Stepwise changes to a nanobody against a Prevotella zinc finger protein

The target is a CHC2 zinc finger domain-containing protein from Prevotella, possibly a single domain of it.

Target sequence: MNRETIQQLRQLPVEGVAERLGLRVTRHKSLCPFHDDHHASLTFNVRRNTYRCFACDAHGGTIDLVMRHFAQGLSRRLPLAG

Starting nanobody, numbered sequentially along the chain: QVQLQESGGGLVQAGGSLRLTCALSERDLSDYIVGWFRQPPGKEREFVASLLWADGSTHYTDSVKGRFTISRDNAENTLYLQMNSLKTEDTAVYYCAAINILLLTPSGINYYWGQGTQVTVSS

Predicted starting complex, target first:
């Protein structure tokens, strides 16, 4: 059922999703993968199950995080041919 | 593991249209994000559009908004990219891609890729 699947995806802990995407989460923060970040600008709100980068303003829930990362995930697993 | 097969590429005049098709072998795509990427000549592969299979929500790169439409057929497990108002800069190999949201791992995302289909837009 589409509604059950959506609820399951939205209920995944956002910090857990971030870690599965390869982010190192420490004290509810990580480096932001969506810009050239050196300062742990991506923050997680566990109670709301959301993320926000205060440098590039990327934000949302678990689904938004995965879809935004999907848009940028090209080079990590399948390098482009030269 | 899902297999992806693209079709529908070809040669088209600027201003024209093409519809790309991606057949996906997985029977239940409810846990998948699917999408289209393209690799222009001499450039890195870039994101075009994505669709969350479960609810049909979509995301587009800015350069294709208003011209391209991603859609799906649940019954046929098929992803489409309708490309209108094509420009010469849309020339690329277009790839269908998929990822299972529930099978993410710390080593990164396992993207499944099709073989690519060439789209050439002439002036």
């Amino acid at each position: 059922m589409n509604r059950e699947t959506i609820q399951q995806l939205r209920q995944l802990p956002v910090e857990g999703v971030a870690e599965r995407l390869g982010l190192r989460v420490t004290r509810h923060k990580s480096l932001c993968p969506f810009h050239d970040d050196h300062h742990a600008s991506l923050t997680f709100n566990v109670r709301r199950n959301t993320y926000r980068c205060f440098a590039c303003d990327a934000h949302g829930g678990t689904i938004d995080l995965v879809m935004r990362h999907f848009a940028q995930g090209l080079s990590r697993r399948l390098p482009l041919a030269g | 593991q899902v297999q992806l097969q693209e079709s529908g590429g070809g040669l088209v005049q600027a201003g024209g249209s093409l519809r790309l098709t991606c057949a996906l072998s997985e029977r239940d795509l409810s846990d998948y994000i699917v999408g289209w990427f393209r690799q222009p000549p001499g450039k890195e592969r870039e994101f075009v559009a994505s669709l969350l299979w479960a609810d049909g929500s979509t995301h587009y790169t800015d350069s294709v908004k208003g011209r391209f439409t991603i859609s799906r057929d649940n019954a046929e497990n098929t992803l489409y990219l309708q490309m209108n108002s094509l420009k010469t800069e849309d020339t690329a190999v277009y790839y269908c891609a998929a990822i299972n949201i529930l099978l993410l791992t710390p080593s990164g995302i396992n993207y499944y890729w099709g073989q690519g289909t060439q789209v050439t837009v002439s002036s």

All structures and binding outcomes here are predicted by computation rather than measured.

1. The I109T+N110F change seems, in the prediction, to help. In the binder's CDR3, Ile109 packs against the target's Leu21 and His69 and makes a backbone hydrogen bond to Arg77, whereas threonine only grazes Pro79. Phe110 takes over the packing on His69, which Asn110 does not provide. An aromatic ring plausibly suits that histidine, but the two changes cannot be credited separately. Both are carried forward.

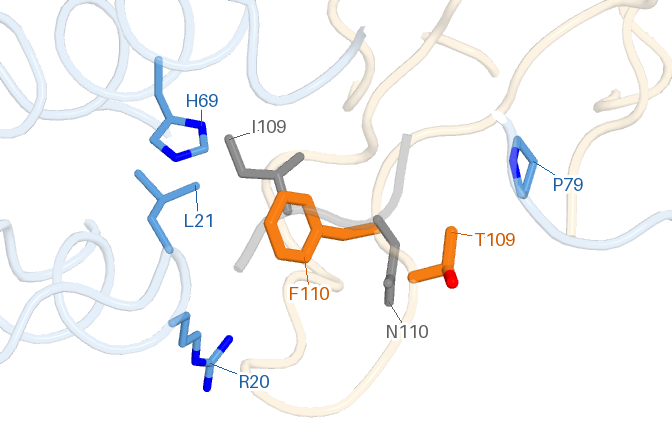
I109T+N110F near target Arg20, Leu21, His69 and Pro79, with the old binder laid onto the new pose, old side chains gray, new ones orange and target residues blue. Each close-up shows one of several predicted models, with close polar atoms joined by dashes; a bond that most other predictions lack is treated as absent in the text.

2. With G35W, the binder likely ranks far below the running best. Gly35 in CDR1 lies just within reach of the target's Phe70, and with tryptophan there the complex cannot be modelled reliably. The large indole probably fills space that Phe70 needs. Glycine stays.

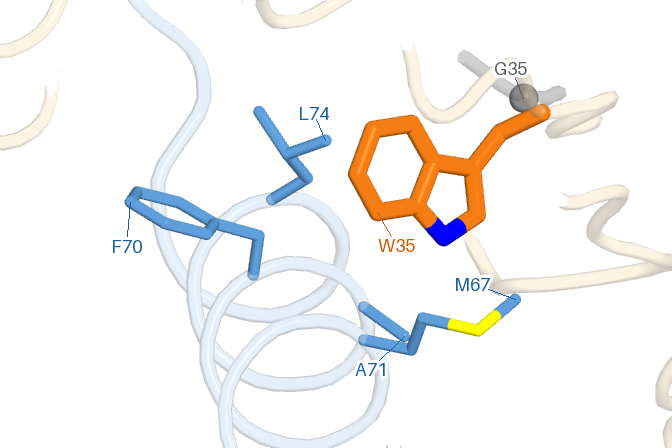
G35W beside target Met67, Phe70, Ala71 and Leu74.

3. Introducing D55G+Y111R sharply lowers the predicted affinity, and no dependable binding arrangement emerges. In the running best, Asp55 of CDR2 rests on the target's Ile6, while Tyr111 of CDR3 hydrogen-bonds to His69 and packs against Phe70 and Leu74. A charged, flexible arginine would be a poor match for those nonpolar side chains, though glycine may contribute to the loss. The pair is dropped.

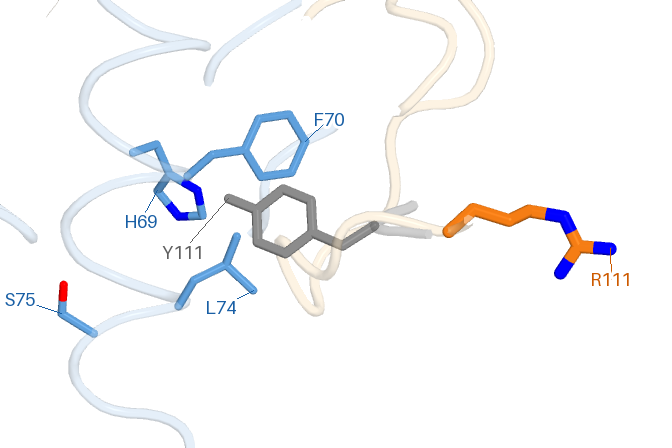
Y111R with target His69, Phe70, Leu74 and Ser75.

4. As a result of D55E+L103Y, predicted affinity decreases. The longer Glu55 keeps the contact with the target's Ile6 and reaches Arg10 to form a salt bridge, while CDR3 position 103 has no stable contact as either residue. However, the binder shifts, and its Ile99, Leu102 and Trp113 lose the target's Val66, Leu12 and Leu78, respectively. The salt bridge apparently does not repay the lost packing, and neither change is kept.

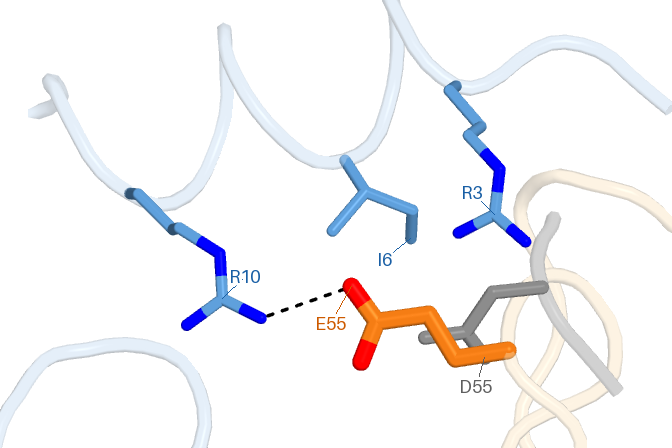
D55E with target Arg3, Ile6 and Arg10.

5. The Y111F change is predicted to hurt badly. Phenylalanine still packs against the target's Phe70 and Leu74, but the hydrogen bonds to His69 disappear. The binder moves, again separating its Ile99 from Val66 and its Leu102 from Leu12. Since only a hydroxyl is removed, that group probably helps to seat CDR3 in this design. Tyrosine is retained.

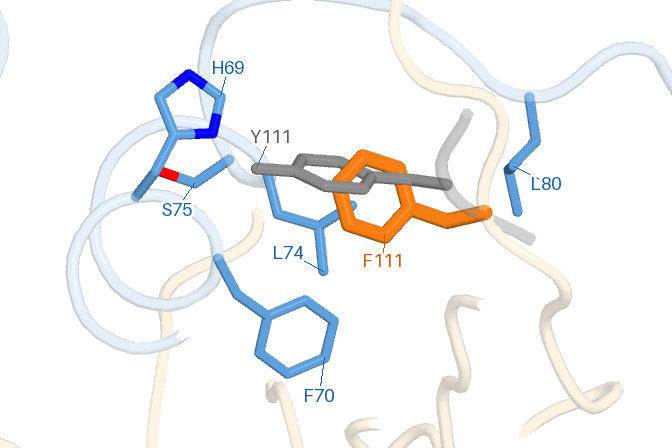
Y111F among target His69, Phe70, Leu74, Ser75 and Leu80.

6. With P106K, the binder likely ranks above the running best. Pro106 in CDR3 only brushes the target's Arg20, whereas Lys106 hydrogen-bonds to it through the backbone, as binder Leu103 now also does. Elsewhere, binder Phe47 gains packing on Phe70 and Ala54 a backbone bond with Asn2, though Trp113 loses Leu78. Lysine and arginine are both positive, so the benefit probably comes from freeing the backbone of proline's ring. P106K is carried forward.

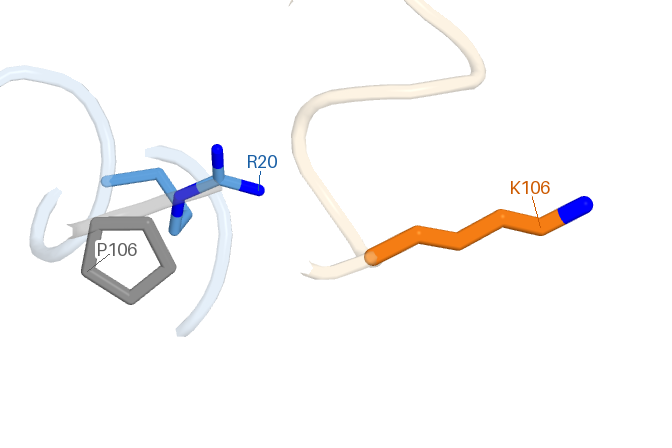
P106K beside target Arg20, with the old binder laid onto the new pose.

7. Introducing D55T+A97S leaves the predicted affinity about where it was. Thr55 keeps the target's Ile6 but gives up Met1, and the neighboring Ala54 loses its backbone bond with Asn2. In CDR3, Ser97 lies against Phe70 as alanine does. These small side chains appear tolerated, but the running best is unchanged.

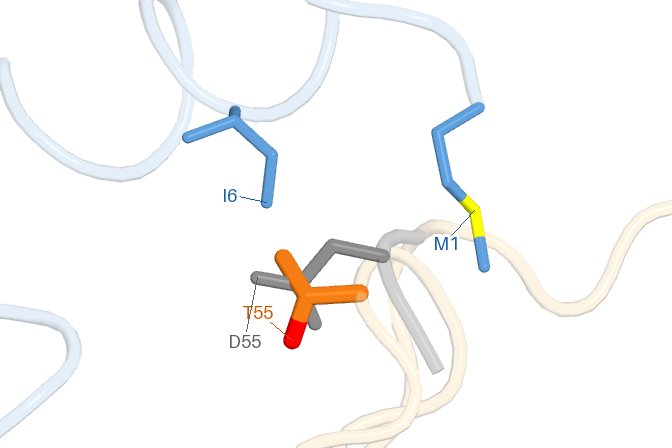
D55T with target Met1 and Ile6.

8. As a result of L103G+T109P, predicted affinity increases. Gly103 loses the backbone bond that leucine makes to the target's Arg20, Pro109 packs on Ala81 just as threonine does, and binder Leu104 leaves Val17. These contacts do not explain the gain. Glycine's freedom and proline's rigidity may together favor the bound shape of CDR3. Both join the running best.

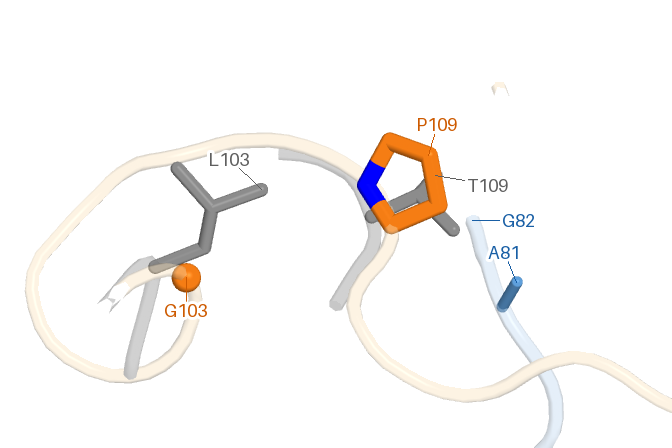
L103G+T109P with target Ala81 and Gly82.

9. The I99V change seems to hurt predicted binding. Valine at this CDR3 position still touches the target's Val66 and Phe70, but with one carbon fewer it presumably fills the space less well. Binder Lys106 and Gly108 lose their backbone bonds to Arg20, and Tyr111 exchanges packing on Leu78 for a hydrogen bond to His69. Isoleucine stays.

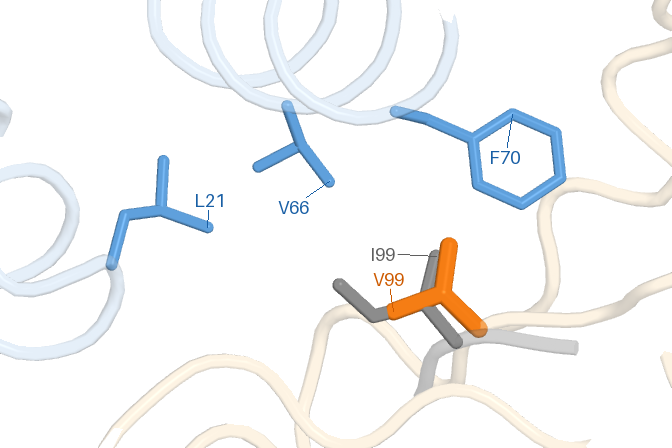
I99V with target Leu21, Val66 and Phe70.

10. With D55G+I99V, the binder likely ranks below the running best. Gly55 scarcely reaches the target's Met1 and Ile6, on which aspartate packs. Val99 keeps Val66 and Phe70, and binder Tyr111 again trades Leu78 for His69. Because I99V alone is already unfavorable, the decline need not come from glycine. Neither change is adopted.

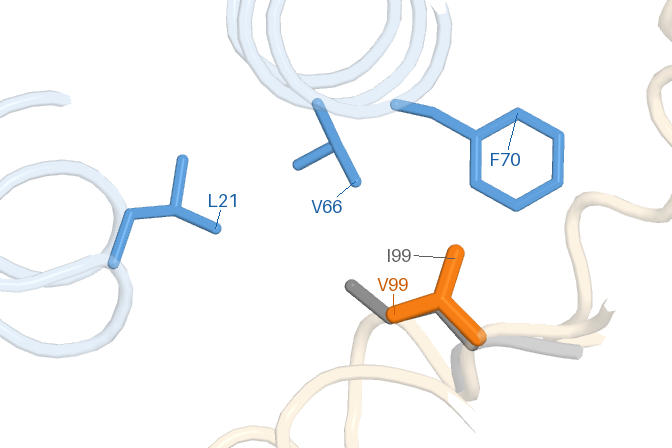
I99V, made here alongside D55G, with target Leu21, Val66 and Phe70.

11. Introducing D31G roughly preserves the predicted affinity. Asp31 in CDR1 only skims the target's Thr5 and Leu9, and glycine skims Thr5 alone. Binder Ser30 and Ala54 gain packing on Thr5, perhaps offsetting the loss of CDR3 contacts with Val66, Leu12 and Arg20. The position looks peripheral, and the running best stands.

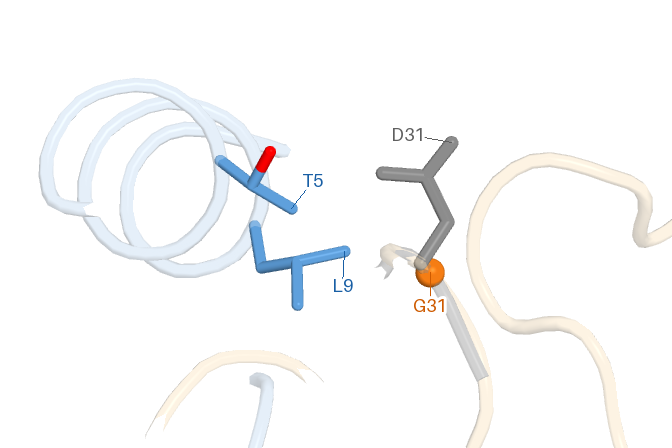
D31G near target Thr5 and Leu9.

12. As a result of L52R+Y111H, predicted affinity falls steeply. Arg52 in CDR2 keeps leucine's contact with the target's Ile63 and adds Met67, but brings a charge to a nonpolar patch. His111 packs on Leu80 instead of Phe70 and Leu78, and binder Ile99 loses Val66. Either change could be responsible, although step 5 already points to the sensitivity of position 111. Both are discarded.

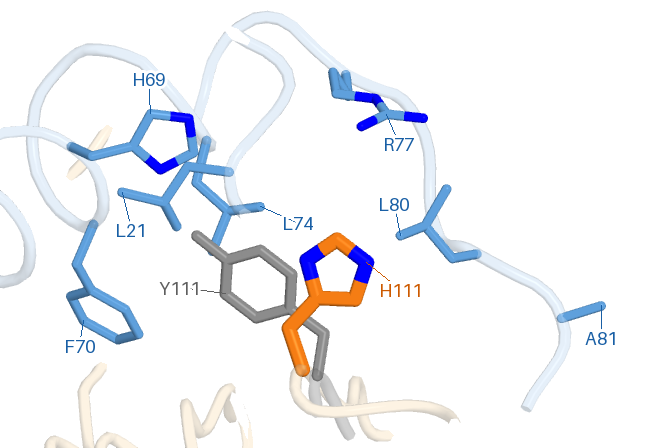
Y111H with target residues including His69, Phe70, Leu74 and Leu80.

13. The A98Y+G108N change is predicted to hurt. In CDR3, Tyr98 has no more than alanine's marginal contact with the target's Phe70. Asn108 loses glycine's backbone bond to Arg20 and finds no lasting partner. The binder shifts, and its Leu104, Thr105 and Lys106 release Val66, Leu12 and Arg20, respectively. The loop may need glycine's flexibility, though the added bulk at 98 could also disturb it. Neither is kept.

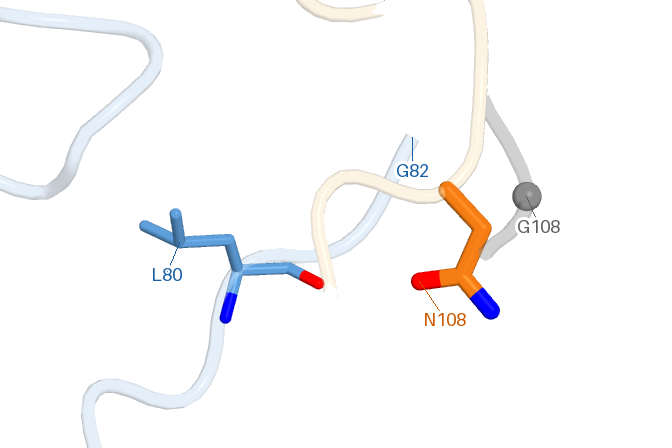
G108N near target Leu80 and Gly82, with the old binder laid onto the new pose.

14. With S107E, the binder likely ranks below the running best. Ser107 in CDR3 lightly touches the target's Arg20, whereas glutamate grazes Arg76 and forms a salt bridge with neither. Despite new contacts with Leu9, Leu21 and His69, binder residues 104 to 106 lose the same partners as in step 13, which suggests an unsettled loop. Serine remains.

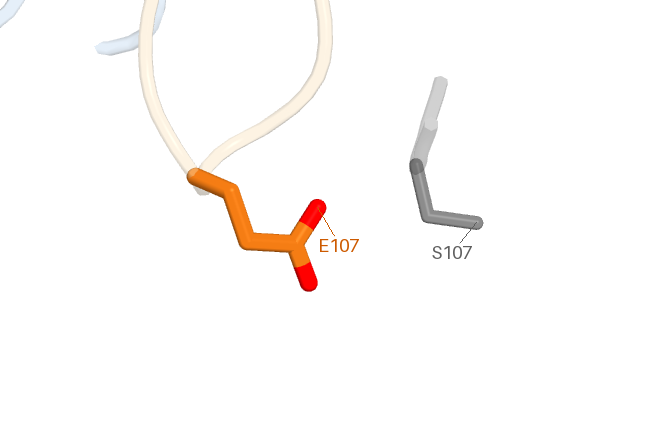
S107E, with the old binder laid onto the new pose and no target residue close enough to be drawn.

15. Introducing V34L+L104I greatly lowers the predicted affinity. Position 34 in CDR1 hardly meets the target's Phe70 as either residue. In CDR3, Ile104 preserves leucine's contacts with Arg20 and Val66 but exchanges Leu21 for Val17. Branching nearer the backbone may fit this site poorly, yet such modest differences do not account for so large a loss. The pair is set aside.

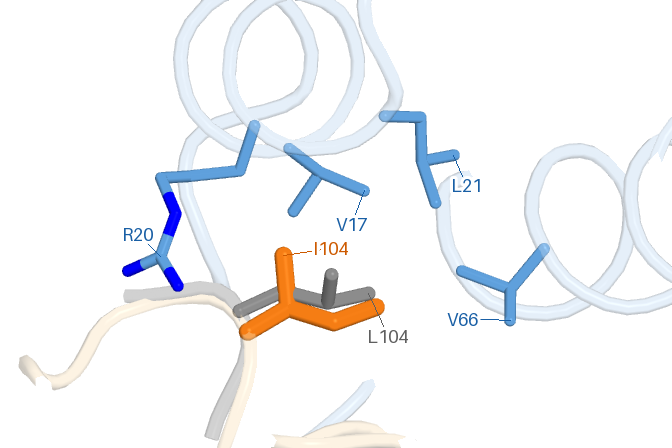
L104I among target Val17, Arg20, Leu21 and Val66.

16. As a result of D31H+V34W, predicted affinity holds about level. His31 brushes the target's Gln8 as well as Thr5 and Leu9, Trp34 remains marginal to Phe70, and binder Leu104 gains Val17. Tolerance of tryptophan suggests that side chain 34 points away from the target, and that Ile104 is the likelier cause of the loss in step 15. The running best is retained.

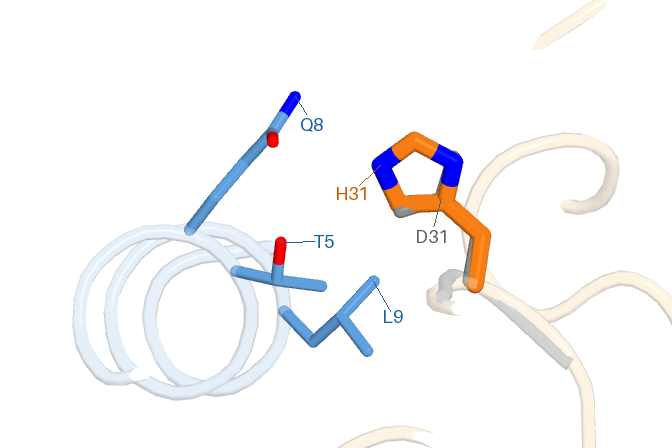
D31H near target Thr5, Gln8 and Leu9.

17. The I99T+G103N change seems to hurt predicted binding severely. The smaller, polar Thr99 largely loses isoleucine's packing on the target's Val66 and Phe70. Asn103 gains a backbone bond to Arg20, but binder Leu104 stops packing on Arg20, Leu21 and Val66. Weakened hydrophobic packing is a plausible cause, though the two changes are not separated. Both are dropped.

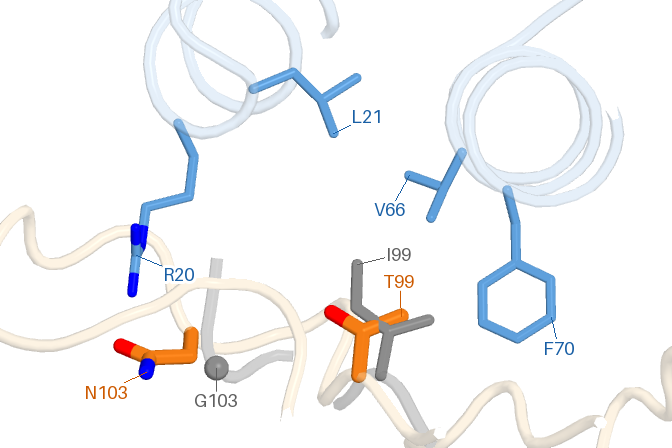
I99T+G103N with target Arg20, Leu21, Val66 and Phe70.

18. With I99Y+Y111W, the binder likely ranks far below the running best. Tyr99 keeps Val66 and Phe70 of the target and adds hydrogen bonds to His69 and the Val66 backbone. Trp111 keeps Phe70 but swaps Leu78 for Gly73. The binder is displaced, with its Ala97 leaving Phe70 and its Gly108 and Phe110 leaving Arg20. The larger rings probably crowd the site, and neither is adopted.

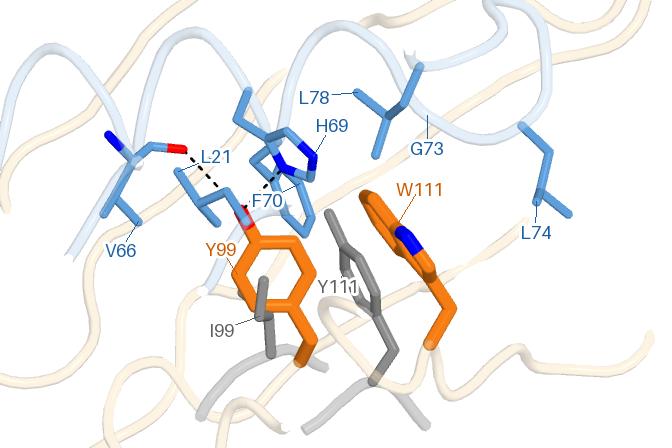
I99Y+Y111W with target residues including Val66, His69, Phe70, Gly73 and Leu78.

19. Introducing G103A+F110M sharply lowers the predicted affinity. In the running best, Gly103 grazes the target's Arg20 and Phe110 packs against it, whereas neither replacement holds a consistent contact. Methionine lacks the flat ring that suits an arginine side chain, and alanine may restrict the loop, so either could be at fault. The pair is not kept.

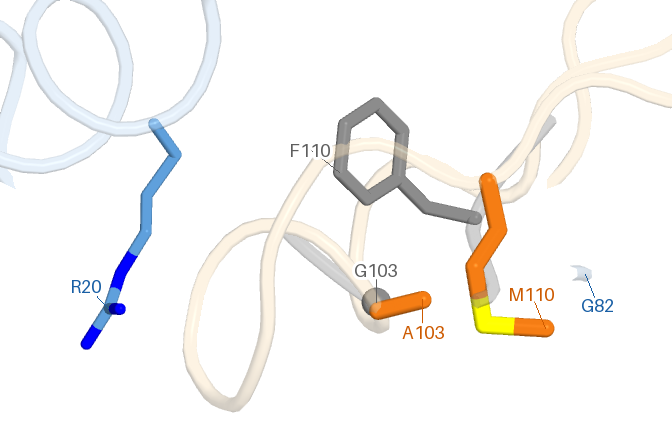
G103A+F110M with target Arg20 and Gly82.

The overall best is the design from step 8, which differs from the start by L103G+P106K+I109P+N110F, all in CDR3. It has a confidently modelled interface and is predicted to bind far better than the starting nanobody.

Final sequence: QVQLQESGGGLVQAGGSLRLTCALSERDLSDYIVGWFRQPPGKEREFVASLLWADGSTHYTDSVKGRFTISRDNAENTLYLQMNSLKTEDTAVYYCAAINILGLTKSGPFYYWGQGTQVTVSS

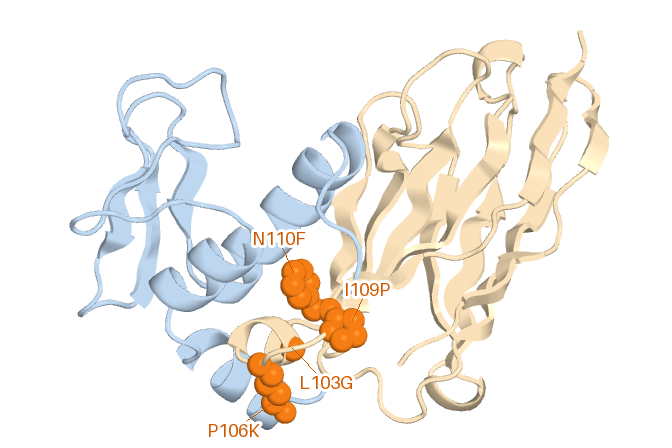
The whole final complex, with the target pale blue, the binder pale orange and side chains that differ from the start as orange spheres.

The predictions favor a binder that closely surrounds the target's helical Val66 and Phe70. Binder Ile33 and Ile99 touch both, Ile101 and Leu104 add to Val66, and Phe37, Phe47, Ser50, Ala97 and Tyr111 gather around Phe70. Position 99 appears to need a nonpolar side chain of isoleucine's size, and position 35 should avoid bulk. Every replacement tried for Tyr111 fares much worse, although its bond to His69 is absent from the final model and cannot be the whole explanation.

The target's Arg20 is a second anchor, held by backbone hydrogen bonds from binder residues 104, 106 and 108 and by packing from Leu104 and Phe110. Here the predictions favor leucine at 104, lysine over proline at 106, serine over glutamate at 107 and, on the evidence of paired changes, glycine at 103 and 108, proline at 109 and an aromatic ring at 110. Binder positions 31, 34 and 55 appear more permissive. The changes to avoid are those that crowd or loosen the packing on Val66 and Phe70 or pull CDR3 from Arg20, even when they add a hydrogen bond or salt bridge.